Student: The target is a DUF1344 domain-containing protein from Sinorhizobium, possibly just one domain of it: MSTFVKSTVLAVFIGFGAGAASAATVSGTIEHVYPRHHTIMLNDHLFRMSTRAFDSARMRRGEAVRVTYHWRHGHRWATEIRSV

The starting binder is a nanobody, numbered sequentially along its chain: QVQLVESVGGLVQPGDSLRLSCAASGPSFSEYAMAWFRQVPGKEREFVSHILTSGRTRYADSVEGRFTISRDSAKRTVYLQMNTLAPEDTAAYYCAAGYKVFSGGGFKFEVESWGQGTLVTVSS

Co-folded model of the target and the binder:
Amino acid sequence: MSTFVKSTVLAVFIGFGAGAASAATVSGTIEHVYPRHHTIMLNDHLFRMSTRAFDSARMRRGEAVRVTYHWRHGHRWATEIRSV
Amino acid sequence: QVQLVESVGGLVQPGDSLRLSCAASGPSFSEYAMAWFRQVPGKEREFVSHILTSGRTRYADSVEGRFTISRDSAKRTVYLQMNTLAPEDTAAYYCAAGYKVFSGGGFKFEVESWGQGTLVTVSS
């Protein structure tokens, strides 16, 4: 999808060892959906999300998506999922 | 940006059916999800339905089971079949092109282009 070309970096703290979290964006095709854990696999990585986002998204294996996420407690936490 | 023009709406009786169409012109129709929204005067524009490029659909709870969205890529047209119309369905209906977004706040359809709207009136 040519329309998904931009990544957003929300914050980087200069001079700190563990800086502020920043968001990353990846695109791909959903490989697996794990409903009990509100999780999908995309590009061989797991992405978790809130119950509300997961239930509302109604995602399927094979769907092309663009996911915005940040690291949270050792997981990729999806904050936005975009598709057409 | 894609240009969108809705068909003429109408005045109908409760229980009637009406089919709206939305003709698209300009670039990139096949690269958009398509949607219908509606607006009652004095209220916020509300989501009615969308259809993805894959053909997958989604409906607002208030219309599910009564309304059907479809798209025809060859004709560059999106349709809304509205069955069992009731007075609460009276609104200006807008075709939209954009994309589906899910976040911590739930579902949102982000619109890149709007049609001009068409009035549907269901008599009370």

Where do the two meet?

Tutor: All structures and outcomes here are computed predictions, with nothing measured in a lab. The site spans a target helix carrying R52, A53, S56 and A57, the loop after it with R58 and R60, the strand residue E63, and a strand from T79 to S83 that leads to the terminal V84.

The binder's CDR3 runs along that strand, with backbone hydrogen bonds from K100 to target S83 and from F102 to target I81. Binder A33 in CDR1 and L52 and T53 in CDR2 surround target V84. Both chains have an R58, so I say which is meant.

Student: What does G104→I do in CDR3?

Tutor: It comes out about level with the starting design, which remains our template, the best design so far. The glycine grazes target S50, R52 and T79, and isoleucine only grazes the latter two. The added hydrocarbon seems to find nothing to settle against.

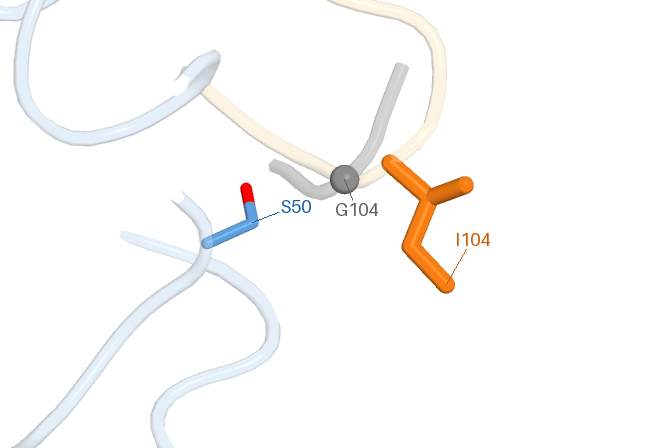
G104→I near target S50, with the old side chain in gray, the new one in orange and target residues in blue. Here and below, any dashes link polar atoms that lie close in one sampled model; a bond that most other predictions lack is treated as absent in the text.

Student: And R58→E, in the binder's CDR2?

Tutor: The prediction hardly moves, so the template stays. The arginine hydrogen-bonds to the backbone of target S56 but sits near the like charge of target R58. Glutamate removes both the bond and the repulsion, and only brushes target R58. Loss and gain may cancel.

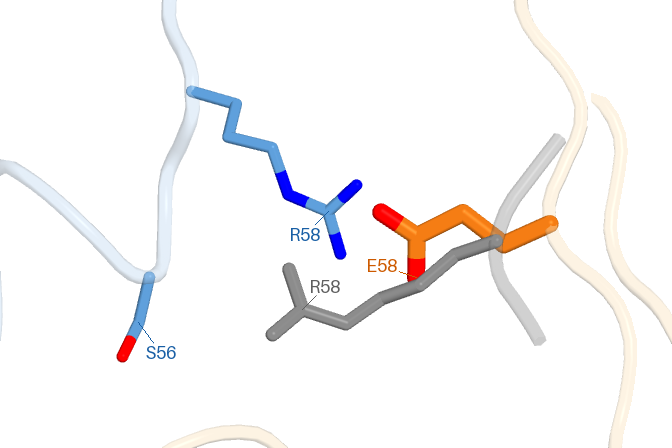
Binder R58→E beside target S56 and R58.

Student: How does G105→E fare in CDR3?

Tutor: This variant comes out ahead and becomes the template. Where glycine only skims target R52, the new residue hydrogen-bonds to it through its own backbone. An acid suits the neighborhood of an arginine, but no salt bridge appears here, so the gain may come from how the loop sits.

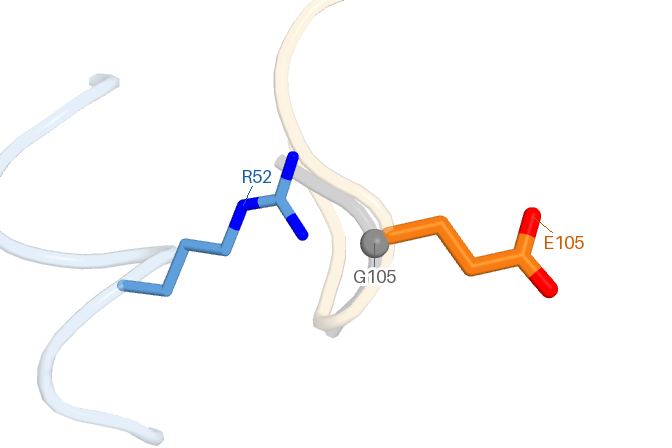
G105→E with target R52.

Student: What about Y32→H in CDR1?

Tutor: It is roughly a tie, and we keep tyrosine. Either ring makes only glancing contact with target V84. Binder K100 stops packing against target S83, at no evident cost.

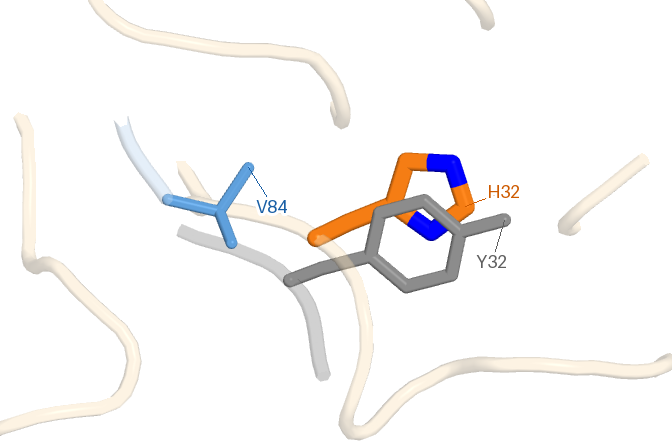
Y32→H near target V84.

Student: What happens with S103→F in CDR3?

Tutor: It falls behind in the prediction. Serine lightly touches target A53 and T79, whereas phenylalanine rests against target E80. Binder E105 also gains packing and a salt bridge with target R52, so the contacts alone don't explain the setback. Perhaps a nonpolar ring is a poor neighbor for an acid, or its bulk disturbs the loop.

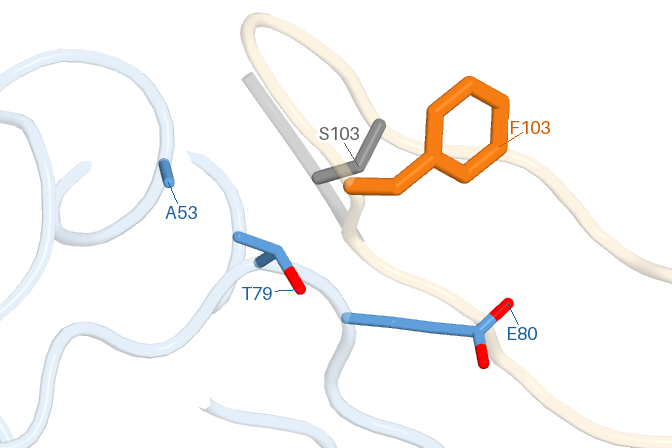
S103→F among target A53, T79 and E80.

Student: And L52→F in CDR2?

Tutor: The variant comes out behind. Leucine packs against target V84, a natural pairing of aliphatic side chains. With phenylalanine the binder cannot be placed reliably, so its contacts are unknown. The rigid ring may be too big for the space.

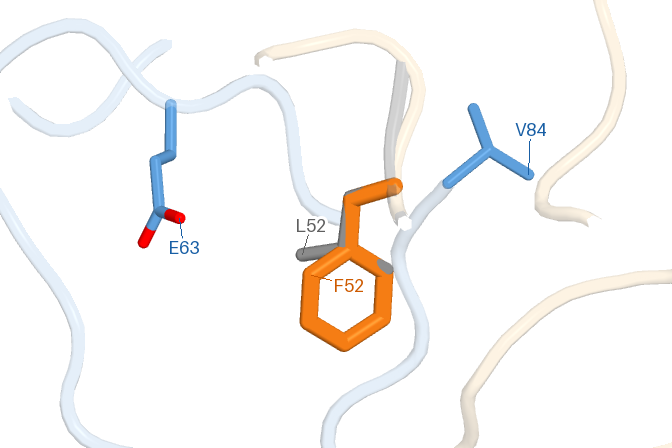
L52→F near target E63 and V84, with the variant overlaid on the earlier design's pose.

Student: Where does G106→L, in CDR3, land?

Tutor: Behind the template. Glycine lies at the fringe of target R52, while leucine keeps no consistent contact with the target. Elsewhere, binder E110 gains a salt bridge to target R82, and K100 loses its packing on target S83. The loop may need glycine's flexibility here.

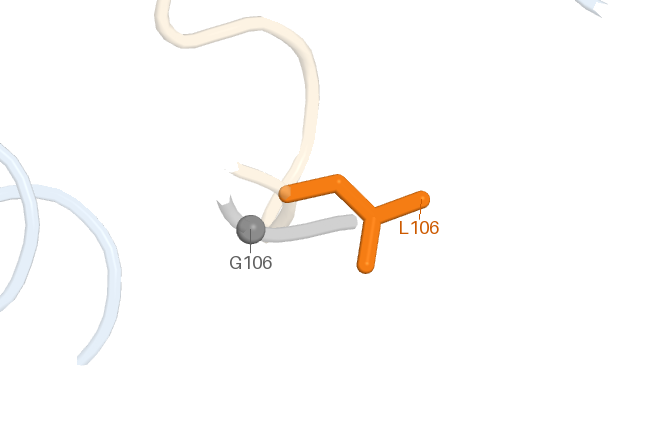
G106→L, with the old binder overlaid on the new pose and no target residue close enough to draw.

Student: How about G98→W, near the start of CDR3?

Tutor: That one comes out far behind. The glycine just reaches target V84, and with tryptophan the prediction finds no trustworthy binding position. Swapping the smallest residue for the largest plausibly crowds the base of the loop.

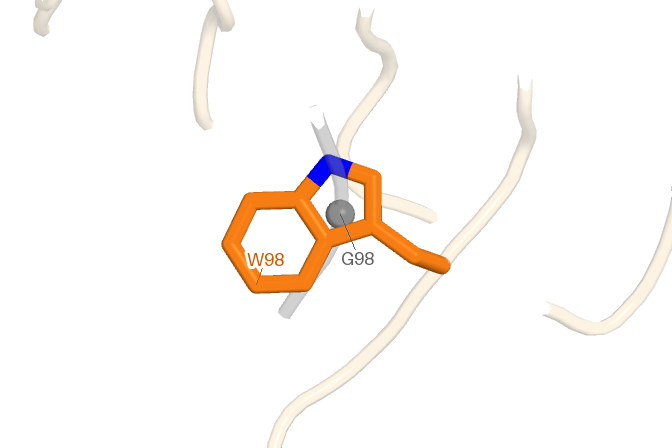
G98→W, with no target residue close enough to draw.

Student: What does Y99→V do, one position along?

Tutor: It pulls ahead, so the template now carries E105 and V99. Tyrosine packs against target R82, while valine reaches both R82 and V84. Binder E110 also forms a salt bridge with R82. Valine favors an extended backbone, which may suit a segment lying along a strand, and its smaller size may let E110 approach. That bridge also appears with G106→L, though, so it guarantees nothing by itself.

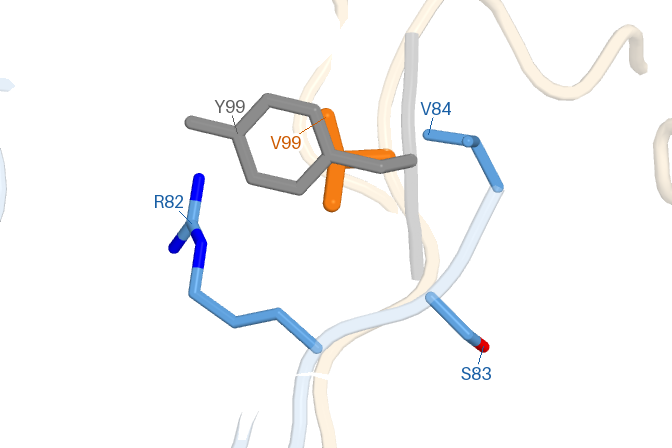
Y99→V beside target R82, S83 and V84.

Student: And E112→I, late in CDR3?

Tutor: The prediction is essentially unchanged, and glutamate stays. Neither residue holds a lasting contact with the target, which probably explains why trading charge for hydrocarbon matters so little.

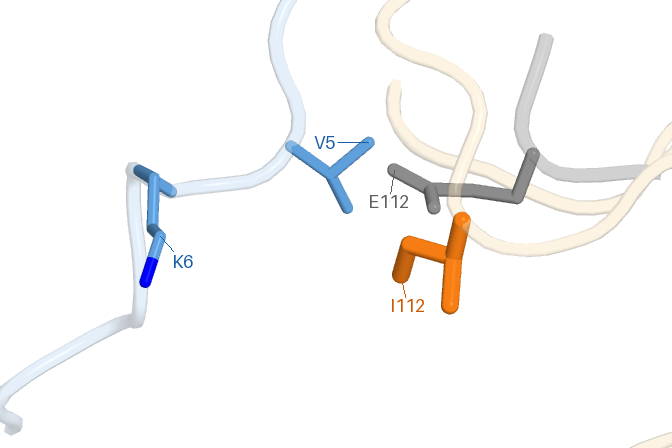
E112→I, with target V5 and K6.

Student: What comes of S103→Y?

Tutor: It comes out behind. Serine's light contacts with target R52, A53 and T79 give way to packing and a hydrogen bond with target E80. Binder K100 trades its packing on target S83 for a hydrogen bond to the backbone of target A57. Since both aromatics lose here, even the one that bonds to E80, bulk is a likelier problem than missing polarity.

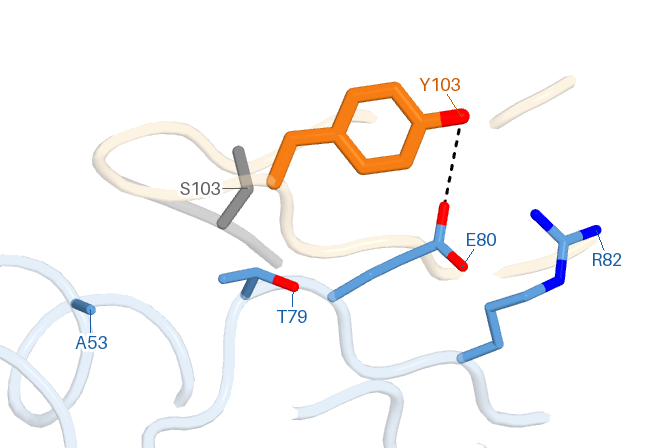
S103→Y among target A53, T79, E80 and R82.

Student: How does F107→Y do in CDR3?

Tutor: It runs about even with the template, which is unchanged. Both rings only brush target S56, and the added hydroxyl finds no partner on the target.

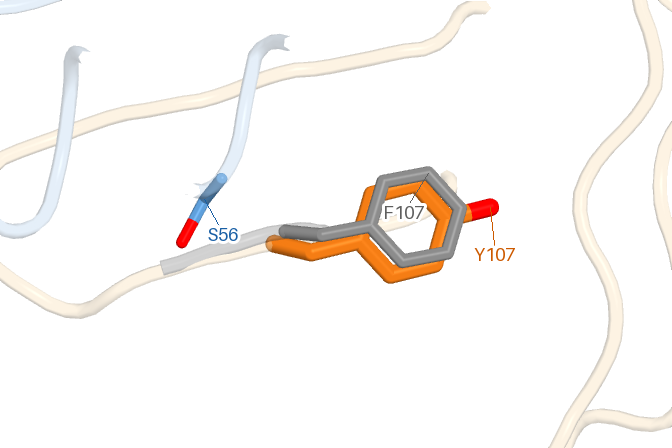
F107→Y near target S56.

Student: And F102→I, in the same loop?

Tutor: This comes out far ahead, and I102 joins E105 and V99 in the template. Isoleucine keeps the backbone hydrogen bond to target I81 and the packing on target S56 and A57, and adds packing on A53. Binder K100 exchanges its packing on target S83 for a hydrogen bond to the A57 backbone. A compact, branched side chain probably fits these small helix residues better than a flat ring does, while also favoring strand geometry.

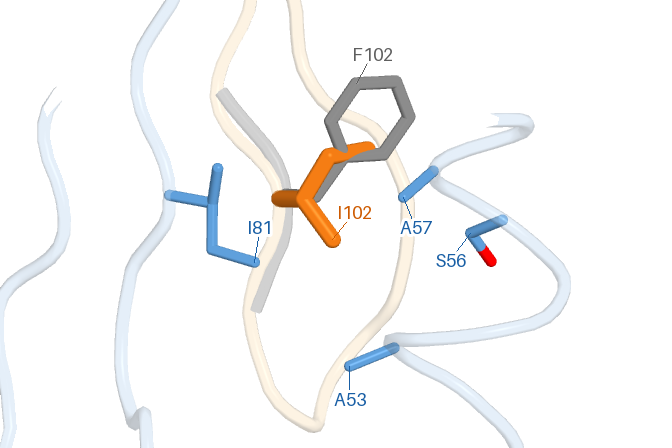
F102→I with target A53, S56, A57 and I81.

Student: What does L52→F do on this template?

Tutor: It comes out far behind. This time phenylalanine can be seen packing against target V84, just as leucine does, so the contacts don't account for the drop. Losing on two templates suggests that the position is sensitive to size or shape.

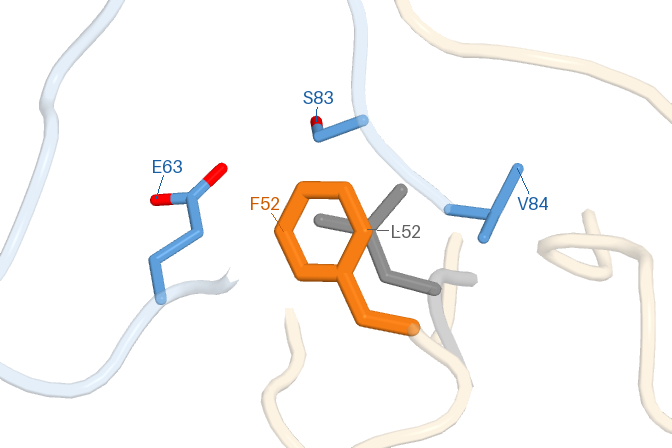
L52→F beside target E63, S83 and V84.

Student: How about R56→Q in CDR2?

Tutor: There is no clear change, so arginine stays. Glutamine still packs against target R60 and avoids the repulsion there, but gives up a salt bridge to target E63 and a hydrogen bond to the backbone of target R58. Meanwhile, binder L52 packs against E63, and K100 forms its own salt bridge with E63 and packs on target S83 again. These neighbors may make up for the loss.

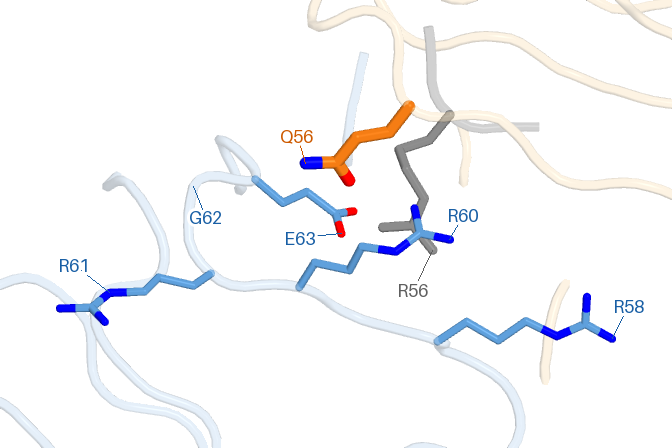
R56→Q near target R58, R60, R61, G62 and E63.

Student: And Y32→F?

Tutor: It comes out level, and the template stands. Phenylalanine skims target V84 as tyrosine does. Together with the histidine variant, this suggests that the hydroxyl contributes little.

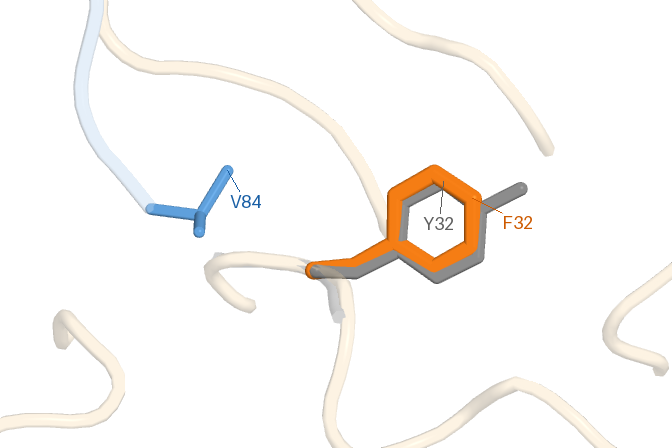
Y32→F near target V84.

Student: What is the effect of T53→S in CDR2?

Tutor: The two come out much the same, and threonine is retained. Serine keeps both hydrogen bonds to the backbone of target V84, one from its main chain and one from its side chain, but loses the packing. The bonds probably matter more than threonine's methyl group.

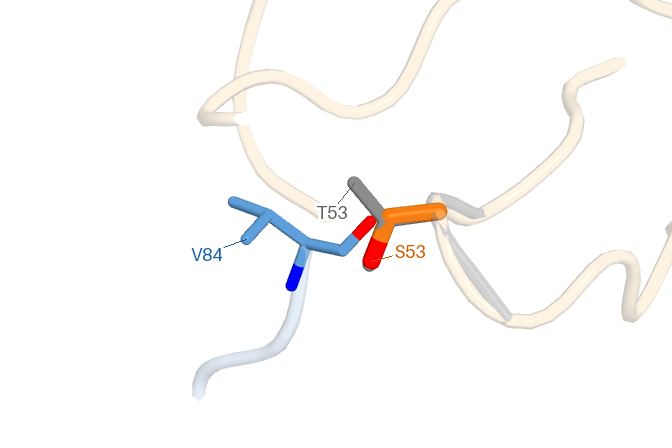
T53→S at target V84, with the old binder overlaid on the new pose.

Student: How does K100→W fare in CDR3?

Tutor: It drops far behind in the prediction. Lysine packs against target A57 and hydrogen-bonds to its backbone, whereas tryptophan keeps only the main-chain bond to target S83. Binder I102 gains packing on target I81 but loses it on S56, and the two R58 side chains no longer pack together. A slender, flexible chain with an amine tip seems to fit where a broad ring disturbs its neighbors.

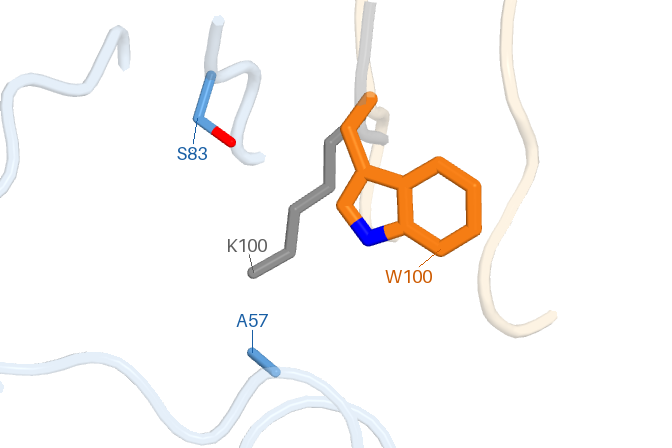
K100→W beside target A57 and S83.

Student: Which design is best overall?

Tutor: The template carrying G105→E, Y99→V and F102→I. It comes out far ahead of the starting design, with a confidently predicted interface. E105 is not among its main contacts, so that residue's role remains uncertain.

Its sequence is: QVQLVESVGGLVQPGDSLRLSCAASGPSFSEYAMAWFRQVPGKEREFVSHILTSGRTRYADSVEGRFTISRDSAKRTVYLQMNTLAPEDTAAYYCAAGVKVISGEGFKFEVESWGQGTLVTVSS

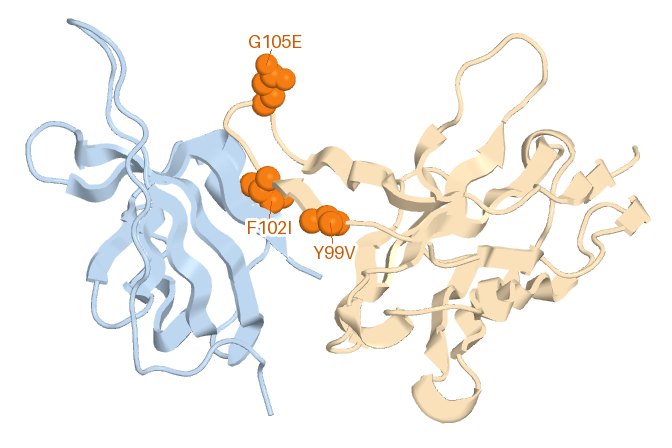
The final complex, with the target in pale blue, the binder in pale orange and the side chains that differ from the start as orange spheres.

Student: So what does this target want from a binder?

Tutor: The predictions favor a CDR3 that pairs its backbone with the target's last strand, at I81 and S83, and carries compact, branched hydrophobic side chains. Valine at binder position 99 covers target R82 and V84, and isoleucine at 102 fits against target A53, S56 and A57. Between them, K100 reaches the backbone of target A57, and V101, never varied, lies against target E80 and R82. Acids near the target's arginines also appear welcome, with E105 favored and E110 bridging to R82.

Around target V84, the favored arrangement has binder A33, leucine at 52, and threonine or serine at 53. Binder positions 32, 56, 58, 104, 107 and 112 tolerate the edits tried, without a predicted gain.

What the predictions disfavor is bulk in the wrong place: aromatic rings at binder positions 52, 98, 100 and 103, and leucine in place of G106. At 99 and 102, too, a smaller branched side chain comes out ahead of the original ring.